# Substitutions in a minibinder against a MEMO1 family protein

The target is SAMN05216175_11481, a MEMO1 family protein from Neptunomonas, possibly represented here by a single domain. The binder is an 82-residue minibinder.

Target sequence: MSIRPAAVAGLFYPPTKTDLYHLLSEMLPSRSPTHPKALIVPHAGYIYSGAIAGQGFSLLKKGESFDRVYLFGPNHRVPLEGCAVPESEFFSTPLGELPVDQKATAALLKLPSVIASDDVHAQEHCLEVQLPFLQYLHISAPIVPVVVGECPASVMADIIEPLLAEPKTLVIISTDLSHFHTYENALQIDAHTDLKIMNADHDIKPTEACGCHALNGFLLAVKRQSMTIKKMALGNSGDTVGDKNRVVGYGCYVVY

Starting binder: MREKLVEILERKIEQGNYDPDEMQEEVEELAEENGVDLEELVDSLSDEELAYFLKEVGEAYLMYGGDLSLYFALKKVYERRQ

Predicted structure:
Amino acid sequence: MSIRPAAVAGLFYPPTKTDLYHLLSEMLPSRSPTHPKALIVPHAGYIYSGAIAGQGFSLLKKGESFDRVYLFGPNHRVPLEGCAVPESEFFSTPLGELPVDQKATAALLKLPSVIASDDVHAQEHCLEVQLPFLQYLHISAPIVPVVVGECPASVMADIIEPLLAEPKTLVIISTDLSHFHTYENALQIDAHTDLKIMNADHDIKPTEACGCHALNGFLLAVKRQSMTIKKMALGNSGDTVGDKNRVVGYGCYVVY
Amino acid sequence: MREKLVEILERKIEQGNYDPDEMQEEVEELAEENGVDLEELVDSLSDEELAYFLKEVGEAYLMYGGDLSLYFALKKVYERRQ
């Protein structure tokens, strides 16, 4: 039984179960669930973007029974063309272990654009930071973690579109928006990116969103299926505790 | 190697709108040039420098979440000295 250990516990989120649980309770307000099919959520440290991510996660029903949860996000450290799924059978956080869906992972590996690589996943935080939200909500479904490198939007859409049609499958797209502009410039850039997302335009640039490759494929799939996108939050690190001379943009969207 | 490391980190932090991935790349090149890993490189820093850079680099990575190798090296050495 192989386990991917938490890479960013104590950095992006608290390292203890108690502190992590308390922080999640603050970021996940009680709401009537609306059962989105997919979320677009940021992946910065919880003190910067956790509340924004929580706007989307809070629309899921506590204890909701999914067959599986797909997570797509960018490669920040290891160069990658195409997609990487893990070889590990479990991911872990301070809240416990989450099983990787072996059958869904094997199905993805049949595609020429998909490889198995624990190395790509080992230090990649963008999917890991989403896991405590699922655990706090008692969503015990197996996960399908997919790191997405350079990959055409049409290829990603072909992967993602069938998932959006599966009953009891949740899709999570992990991305931040603009990086390290002044507060005023980030507002302009992120407002433009927000317009693209809301119109399901799949021409998001790498400078507009770090997860643009997965996001573009997702947006193309959403457009093909005529799904509805709802904006839950748009902000940046300067809105909380961050330096306004160098902010990172964050958005949260849900899709029905 | 310490002086060059300090120069790289101070320059990038002072730019304000710096890209942590570019900083990481320069630091990794310095480690390679000196035949050491990142942990050994940052272990050349004084306690004062280490604490300062851990805070500054940590804030940039927490906002952005790029390649965390430098942050892990700084944190590991910092915690070891406690």

The site is built mostly of target loops. It offers nonpolar and aromatic side chains (L11, F12, Y48, F180), histidines (H76, H125, H179) and arginines (R77, R246). The binder approaches with helices 4 and 5, the loop between them, and residues 17 to 20. Every structure and outcome here is computed, and none is measured.

Each step alters the template, meaning the best design so far, and is judged against it. Substitutions always refer to the binder.

## Step 1: L62A

Q: What happens when this leucine in helix 4 shrinks to alanine?

A: The design ranks higher and becomes the template. The leucine lies against target L11, F12 and Y48. Alanine keeps only L11, along with the backbone hydrogen bond to target G45. Elsewhere, binder Y64 gains contact with target R246 and V248 and bonds to the R246 backbone, while binder N17 lets go of target F180 and binder Y18 of R246. The smaller residue may let the helix settle in a way that favors Y64.

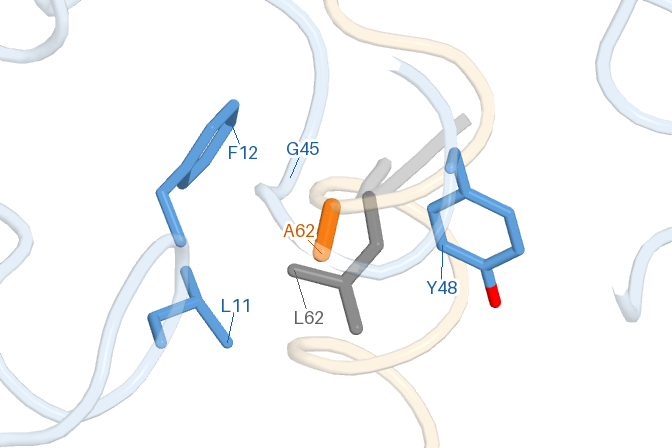
L62A beside target L11, F12, G45 and Y48, with the old side chain gray, the new one orange and target residues blue. In every panel, a dashed line is a polar contact in that particular model; the text follows the consensus of the predictions, so the two can differ.

## Step 2: E59M/A62L

Q: How does helix 4 fare with methionine at 59 and leucine back at 62?

A: It ranks far lower, and no reliable binding pose emerges. In the template, E59 only grazes target L11 and Y48, while A62 rests on L11. Restoring leucine undoes the previous gain, and methionine removes a charge, but their shares in so large a drop cannot be separated.

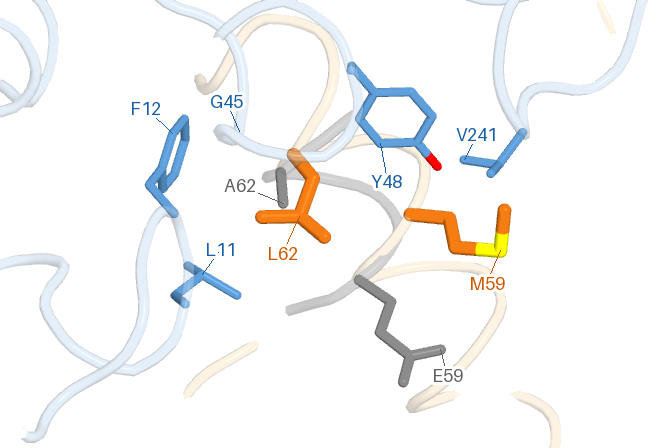
E59M/A62L with target L11, F12, G45, Y48 and V241.

## Step 3: D19Y/M63I

Q: What comes of a tyrosine in the loop at 19 and an isoleucine in helix 4?

A: The pair is predicted to be harmful. D19 touches target F180 and forms a salt bridge with target R246. Tyrosine lies against both but has no charge to offer. At 63, isoleucine keeps methionine's contact with target Y48 and loses G242. Either the missing salt bridge or isoleucine's branched shape, less suited to a helix, could be responsible.

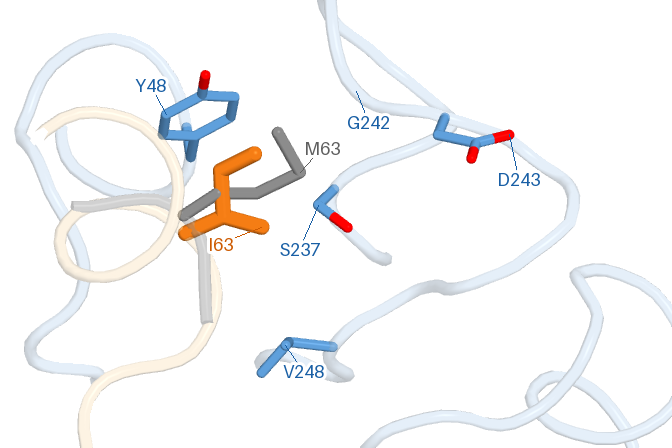
M63I with target Y48, S237, G242, D243 and V248.

## Step 4: Y64L

Q: Can leucine stand in for this tyrosine in helix 4?

A: The design ranks lower. Y64 nestles among target F180, R246 and V248 and forms a hydrogen bond to the R246 backbone. Leucine retains only F180. Being shorter and lacking a hydroxyl, it apparently cannot span this patch.

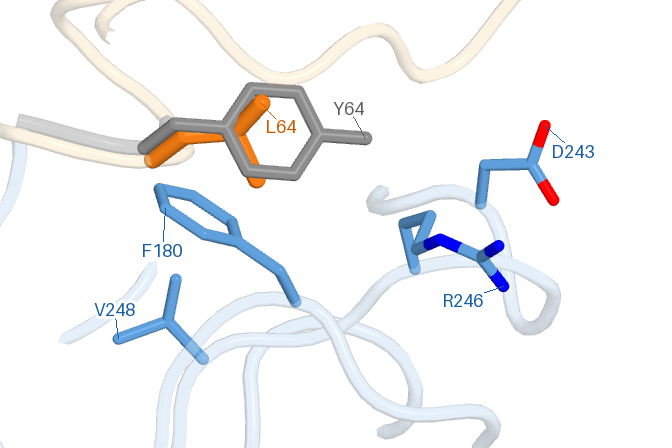
Y64L with target F180, D243, R246 and V248.

## Step 5: G58A/S69A

Q: What is the effect of two alanines, in helices 4 and 5?

A: Together they are predicted to be very harmful. Position 58 just brushes target L11 as either glycine or alanine. S69 forms a hydrogen bond with target R77, which alanine's methyl group cannot do. That is the visible loss, although the added methyl at 58 might also disturb the binder's own packing.

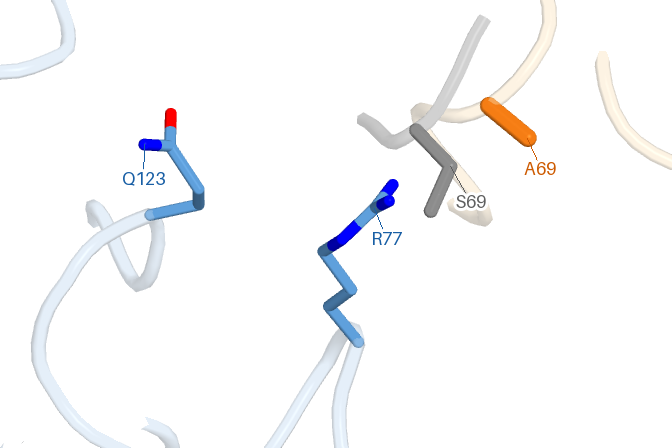
S69A with target R77 and Q123.

## Step 6: S69W

Q: How does a large aromatic residue do at the same position in helix 5?

A: Tryptophan ranks lower than serine. Its ring spreads over target R77, V78 and Q123, and binder N17 picks up a hydrogen bond to target R246, but the hydrogen bond to R77 disappears. The broader contact does not seem to make up for losing a small polar group beside the arginine.

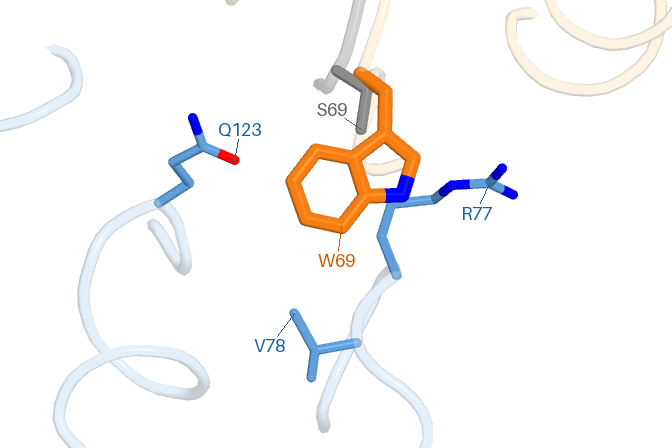
S69W with target R77, V78 and Q123.

## Step 7: F72I

Q: What follows when this phenylalanine in helix 5 becomes isoleucine?

A: The design ranks far lower, and its placement on the target becomes uncertain. F72 sits against target A7 and Q123. Isoleucine is also hydrophobic but is shorter and branched, which suggests that the ring's reach and flat shape matter.

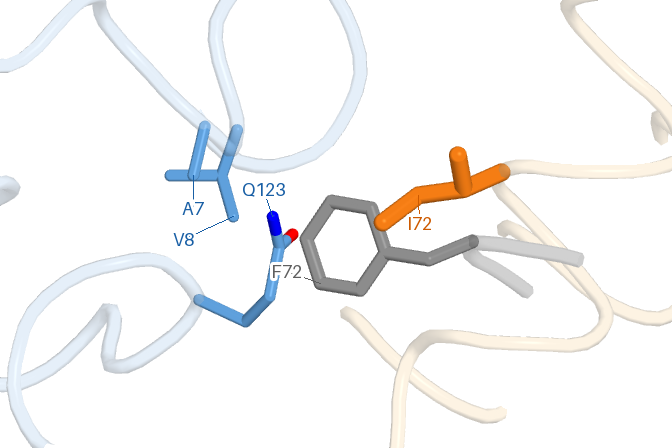
F72I with target A7, V8 and Q123.

## Step 8: Y18F/M63Q

Q: What if loop residue 18 loses its hydroxyl and residue 63 turns polar?

A: The combination is predicted to be helpful, and both substitutions enter the template. Y18 has no consistent target contact, whereas F18 lightly touches target F180 and R246. Glutamine stays on target Y48 and gives up methionine's contact with G242. An amide may suit the polar surroundings of target S237 and D243, but these small contact changes do not explain the gain or show which substitution provides it.

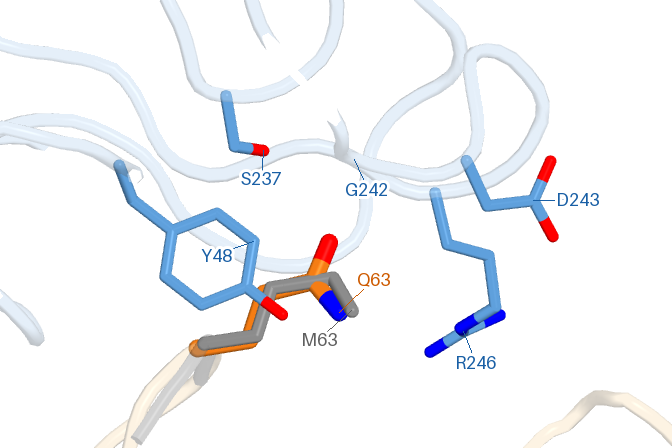
M63Q with target Y48, S237, G242, D243 and R246.

## Step 9: F18K/F72W

Q: How do lysine at 18 and tryptophan at 72 compare with the two phenylalanines?

A: They rank lower. K18 loses the faint contacts with target F180 and R246, and its positive charge may be unwelcome near the arginine. W72 keeps target A7 and Q123, and binder L68 now reaches Q123 too. The larger ring thus preserves the contacts, though its own effect remains unknown.

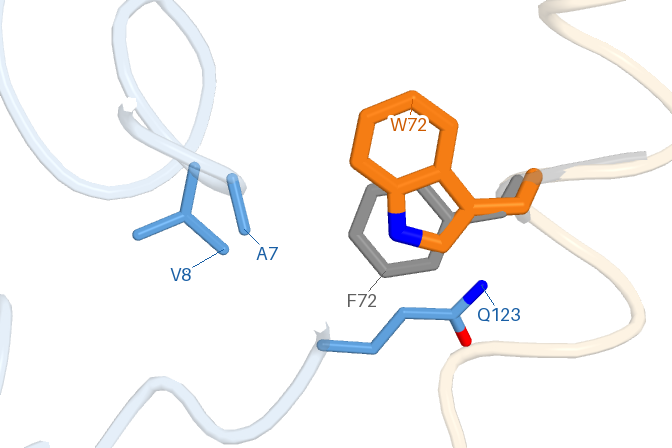
F72W with target A7, V8 and Q123.

## Step 10: Q63E/F72L

Q: What results from glutamate at 63 together with leucine at 72?

A: The pair is predicted to be very harmful. E63 keeps target Y48, adds contact with S237, and forms hydrogen bonds to S237 and the D243 backbone. Binder D67 also gains a salt bridge with target R77. L72, however, holds target Q123 while losing A7. The new polar contacts do not rescue the design, and the drop echoes the earlier removal of the ring at 72.

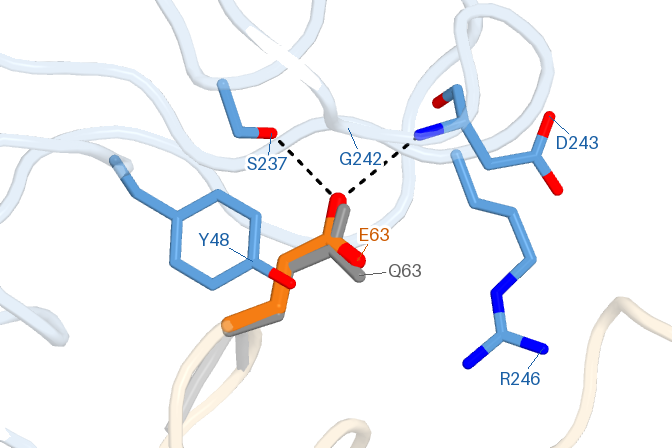
Q63E, in the Q63E/F72L design, with target Y48, S237, G242, D243 and R246.

## Step 11: Q63E

Q: What does the glutamate do on its own?

A: It is predicted to be harmless, ranking about level with the template, which keeps Q63. Both residues rest on target Y48, and the extra hydrogen bonds of step 10 do not recur. Since the charge is tolerated here, F72L is the likely cause of that step's large drop.

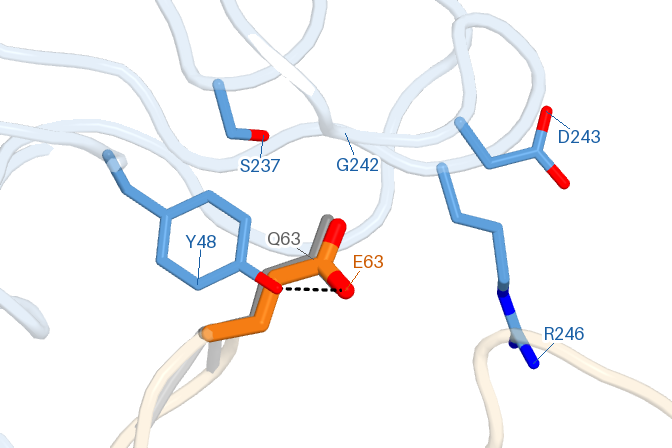
Q63E alone, with target Y48, S237, G242, D243 and R246.

## Step 12: N17A/Y61V

Q: What happens with smaller side chains at loop position 17 and at 61 in helix 4?

A: The design ranks higher and takes over as the template. N17 touches target R246, while A17 touches both R246 and D243. Y61 skims target F12, and V61 skims both L11 and F12. Less bulk may allow a closer fit, although neither substitution is tested alone.

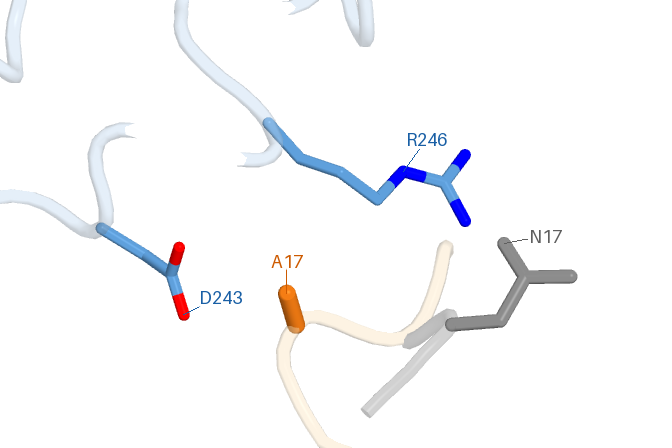
N17A with target D243 and R246, the old binder laid onto the new pose.

## Step 13: Q63R

Q: How does a positive charge fare at 63?

A: Arginine is predicted to be harmless but brings no gain, so glutamine stays. In the current template, Q63 lies on target Y48 and forms a hydrogen bond to the D243 backbone. R63 keeps the packing and bonds to Y48 instead. The position appears to accept long polar side chains of either charge.

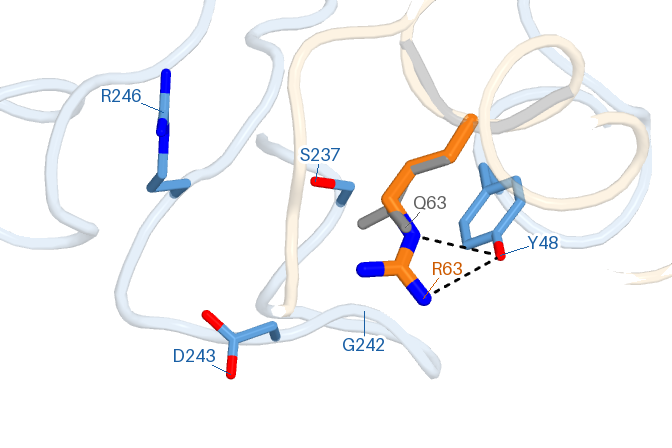
Q63R with target Y48, S237, G242, D243 and R246.

## Step 14: Y71E

Q: Can glutamate replace this tyrosine in helix 5?

A: The design ranks far lower, with no dependable pose. Y71 covers target L11. A carboxylate is a poor partner for leucine and costly to remove from water, so the substitution probably destroys an important hydrophobic contact.

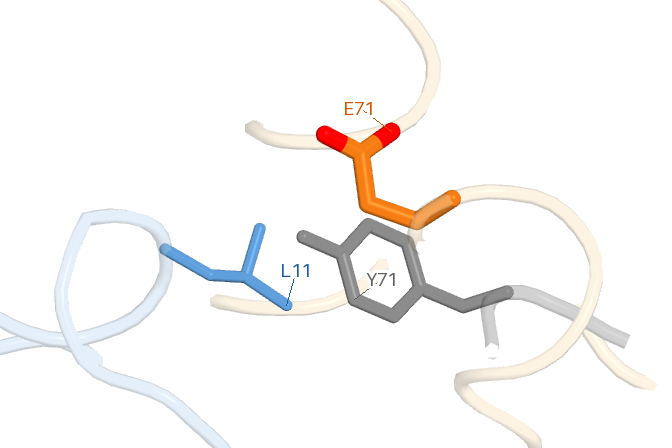
Y71E with target L11.

## Step 15: G66T/S69L

Q: What do threonine in the loop after helix 4 and leucine at 69 bring?

A: They are predicted to be very harmful. G66 lightly contacts target H76 and H125, whereas T66 grazes F180 instead. S69, by now only loosely touching target R77 and Q123, gives way to a leucine lying on R77.

The interface also shifts. Binder P20, V61 and Q63 gain contacts with target F180, F12 and S237, respectively, while binder A17, D19 and D67 lose D243, F180 and R77. Threonine may distort a turn that relies on glycine's flexibility, but leucine could contribute as well.

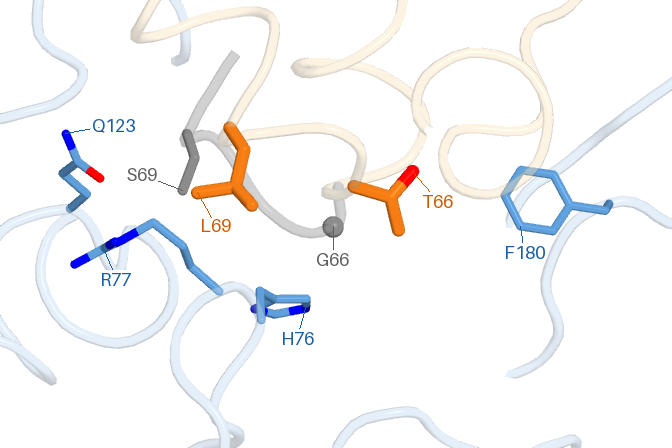
G66T/S69L with target H76, R77, Q123 and F180.

## Step 16: G65D/Y71F

Q: What if the other glycine in this loop becomes aspartate and residue 71 becomes phenylalanine?

A: This design ranks far lower. G65 only brushes target H125. D65 forms hydrogen bonds with target H43, H125 and H179, presses on H76 and H125, and bonds through its backbone to R77, but it also lies near the negative charge of target D176. F71 still covers target L11.

Binder V61 and Q63 gain contacts with target F12 and S237, while binder Y64 loses its backbone bond to H179 and binder D67 leaves R77. Charge repulsion or loop strain may outweigh the new bonds, although the lost hydroxyl at 71 cannot be ruled out.

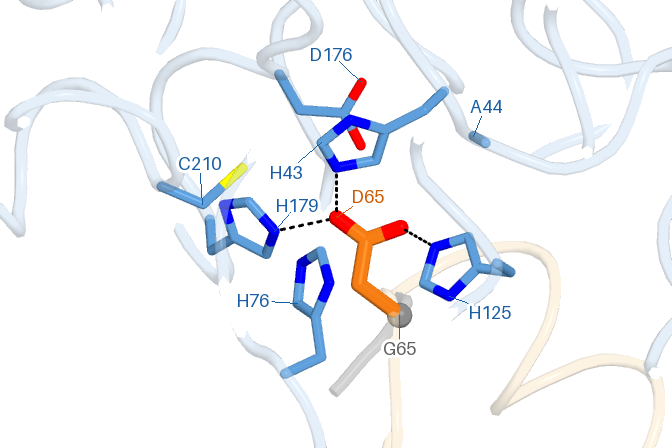
G65D with target H43, A44, H76, H125, D176, H179 and C210.

## Step 17: Y64N

Q: How does a small polar residue do at 64?

A: Asparagine ranks lower. It still touches target F180 and V248 but loses the contact with R246 and the hydrogen bonds to H179 and the R246 backbone. Binder Q63 also loses its bond to target D243. Like leucine, asparagine seems too short to do tyrosine's job.

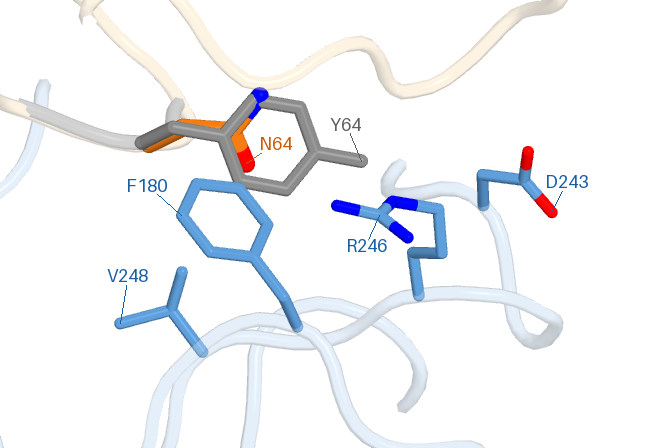
Y64N with target F180, D243, R246 and V248.

## The resulting design

The best design comes from step 12 and carries N17A/Y18F/Y61V/L62A/M63Q. It ranks far higher than the start, and its interface is predicted with confidence.

Final binder: MREKLVEILERKIEQGAFDPDEMQEEVEELAEENGVDLEELVDSLSDEELAYFLKEVGEAVAQYGGDLSLYFALKKVYERRQ

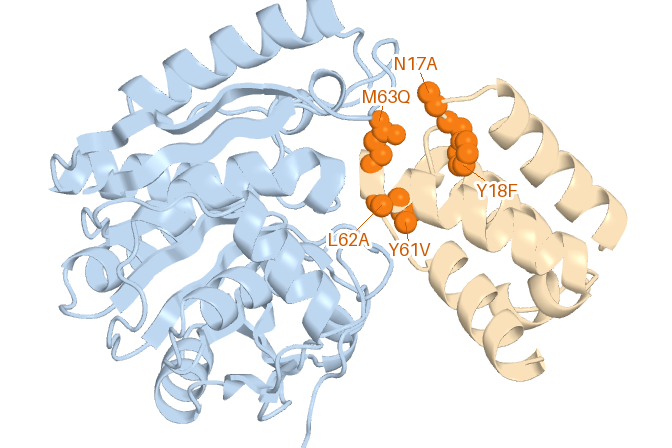
The whole final complex, with the target pale blue, the binder pale orange and side chains that differ from the start as orange spheres.

## What this target wants from a binder

The predictions favor an interface carried by aromatic binder residues: Y64 across target F180, R246 and V248, Y71 on target L11, and F72 against target A7 and Q123. Shorter replacements at 64, a negative charge at 71 and aliphatic residues at 72 all fare poorly.

Around these, the predictions favor alanine at 62, where the backbone bonds to target G45, and a long polar residue at 63 against target Y48, with little preference for charge. A17, F18 and V61 are supported only as members of pairs. Binder D19, D67 and L68 complete the interface at target F180, R77 and H125.

Serine is the preferred residue tried at 69. Keeping D19, G58, E59, G65 and G66 is the cautious choice, since each is replaced only in a pair that ranks lower. The predictions particularly caution against adding bulk or negative charge to the loop facing the target's histidines, even when doing so creates new hydrogen bonds.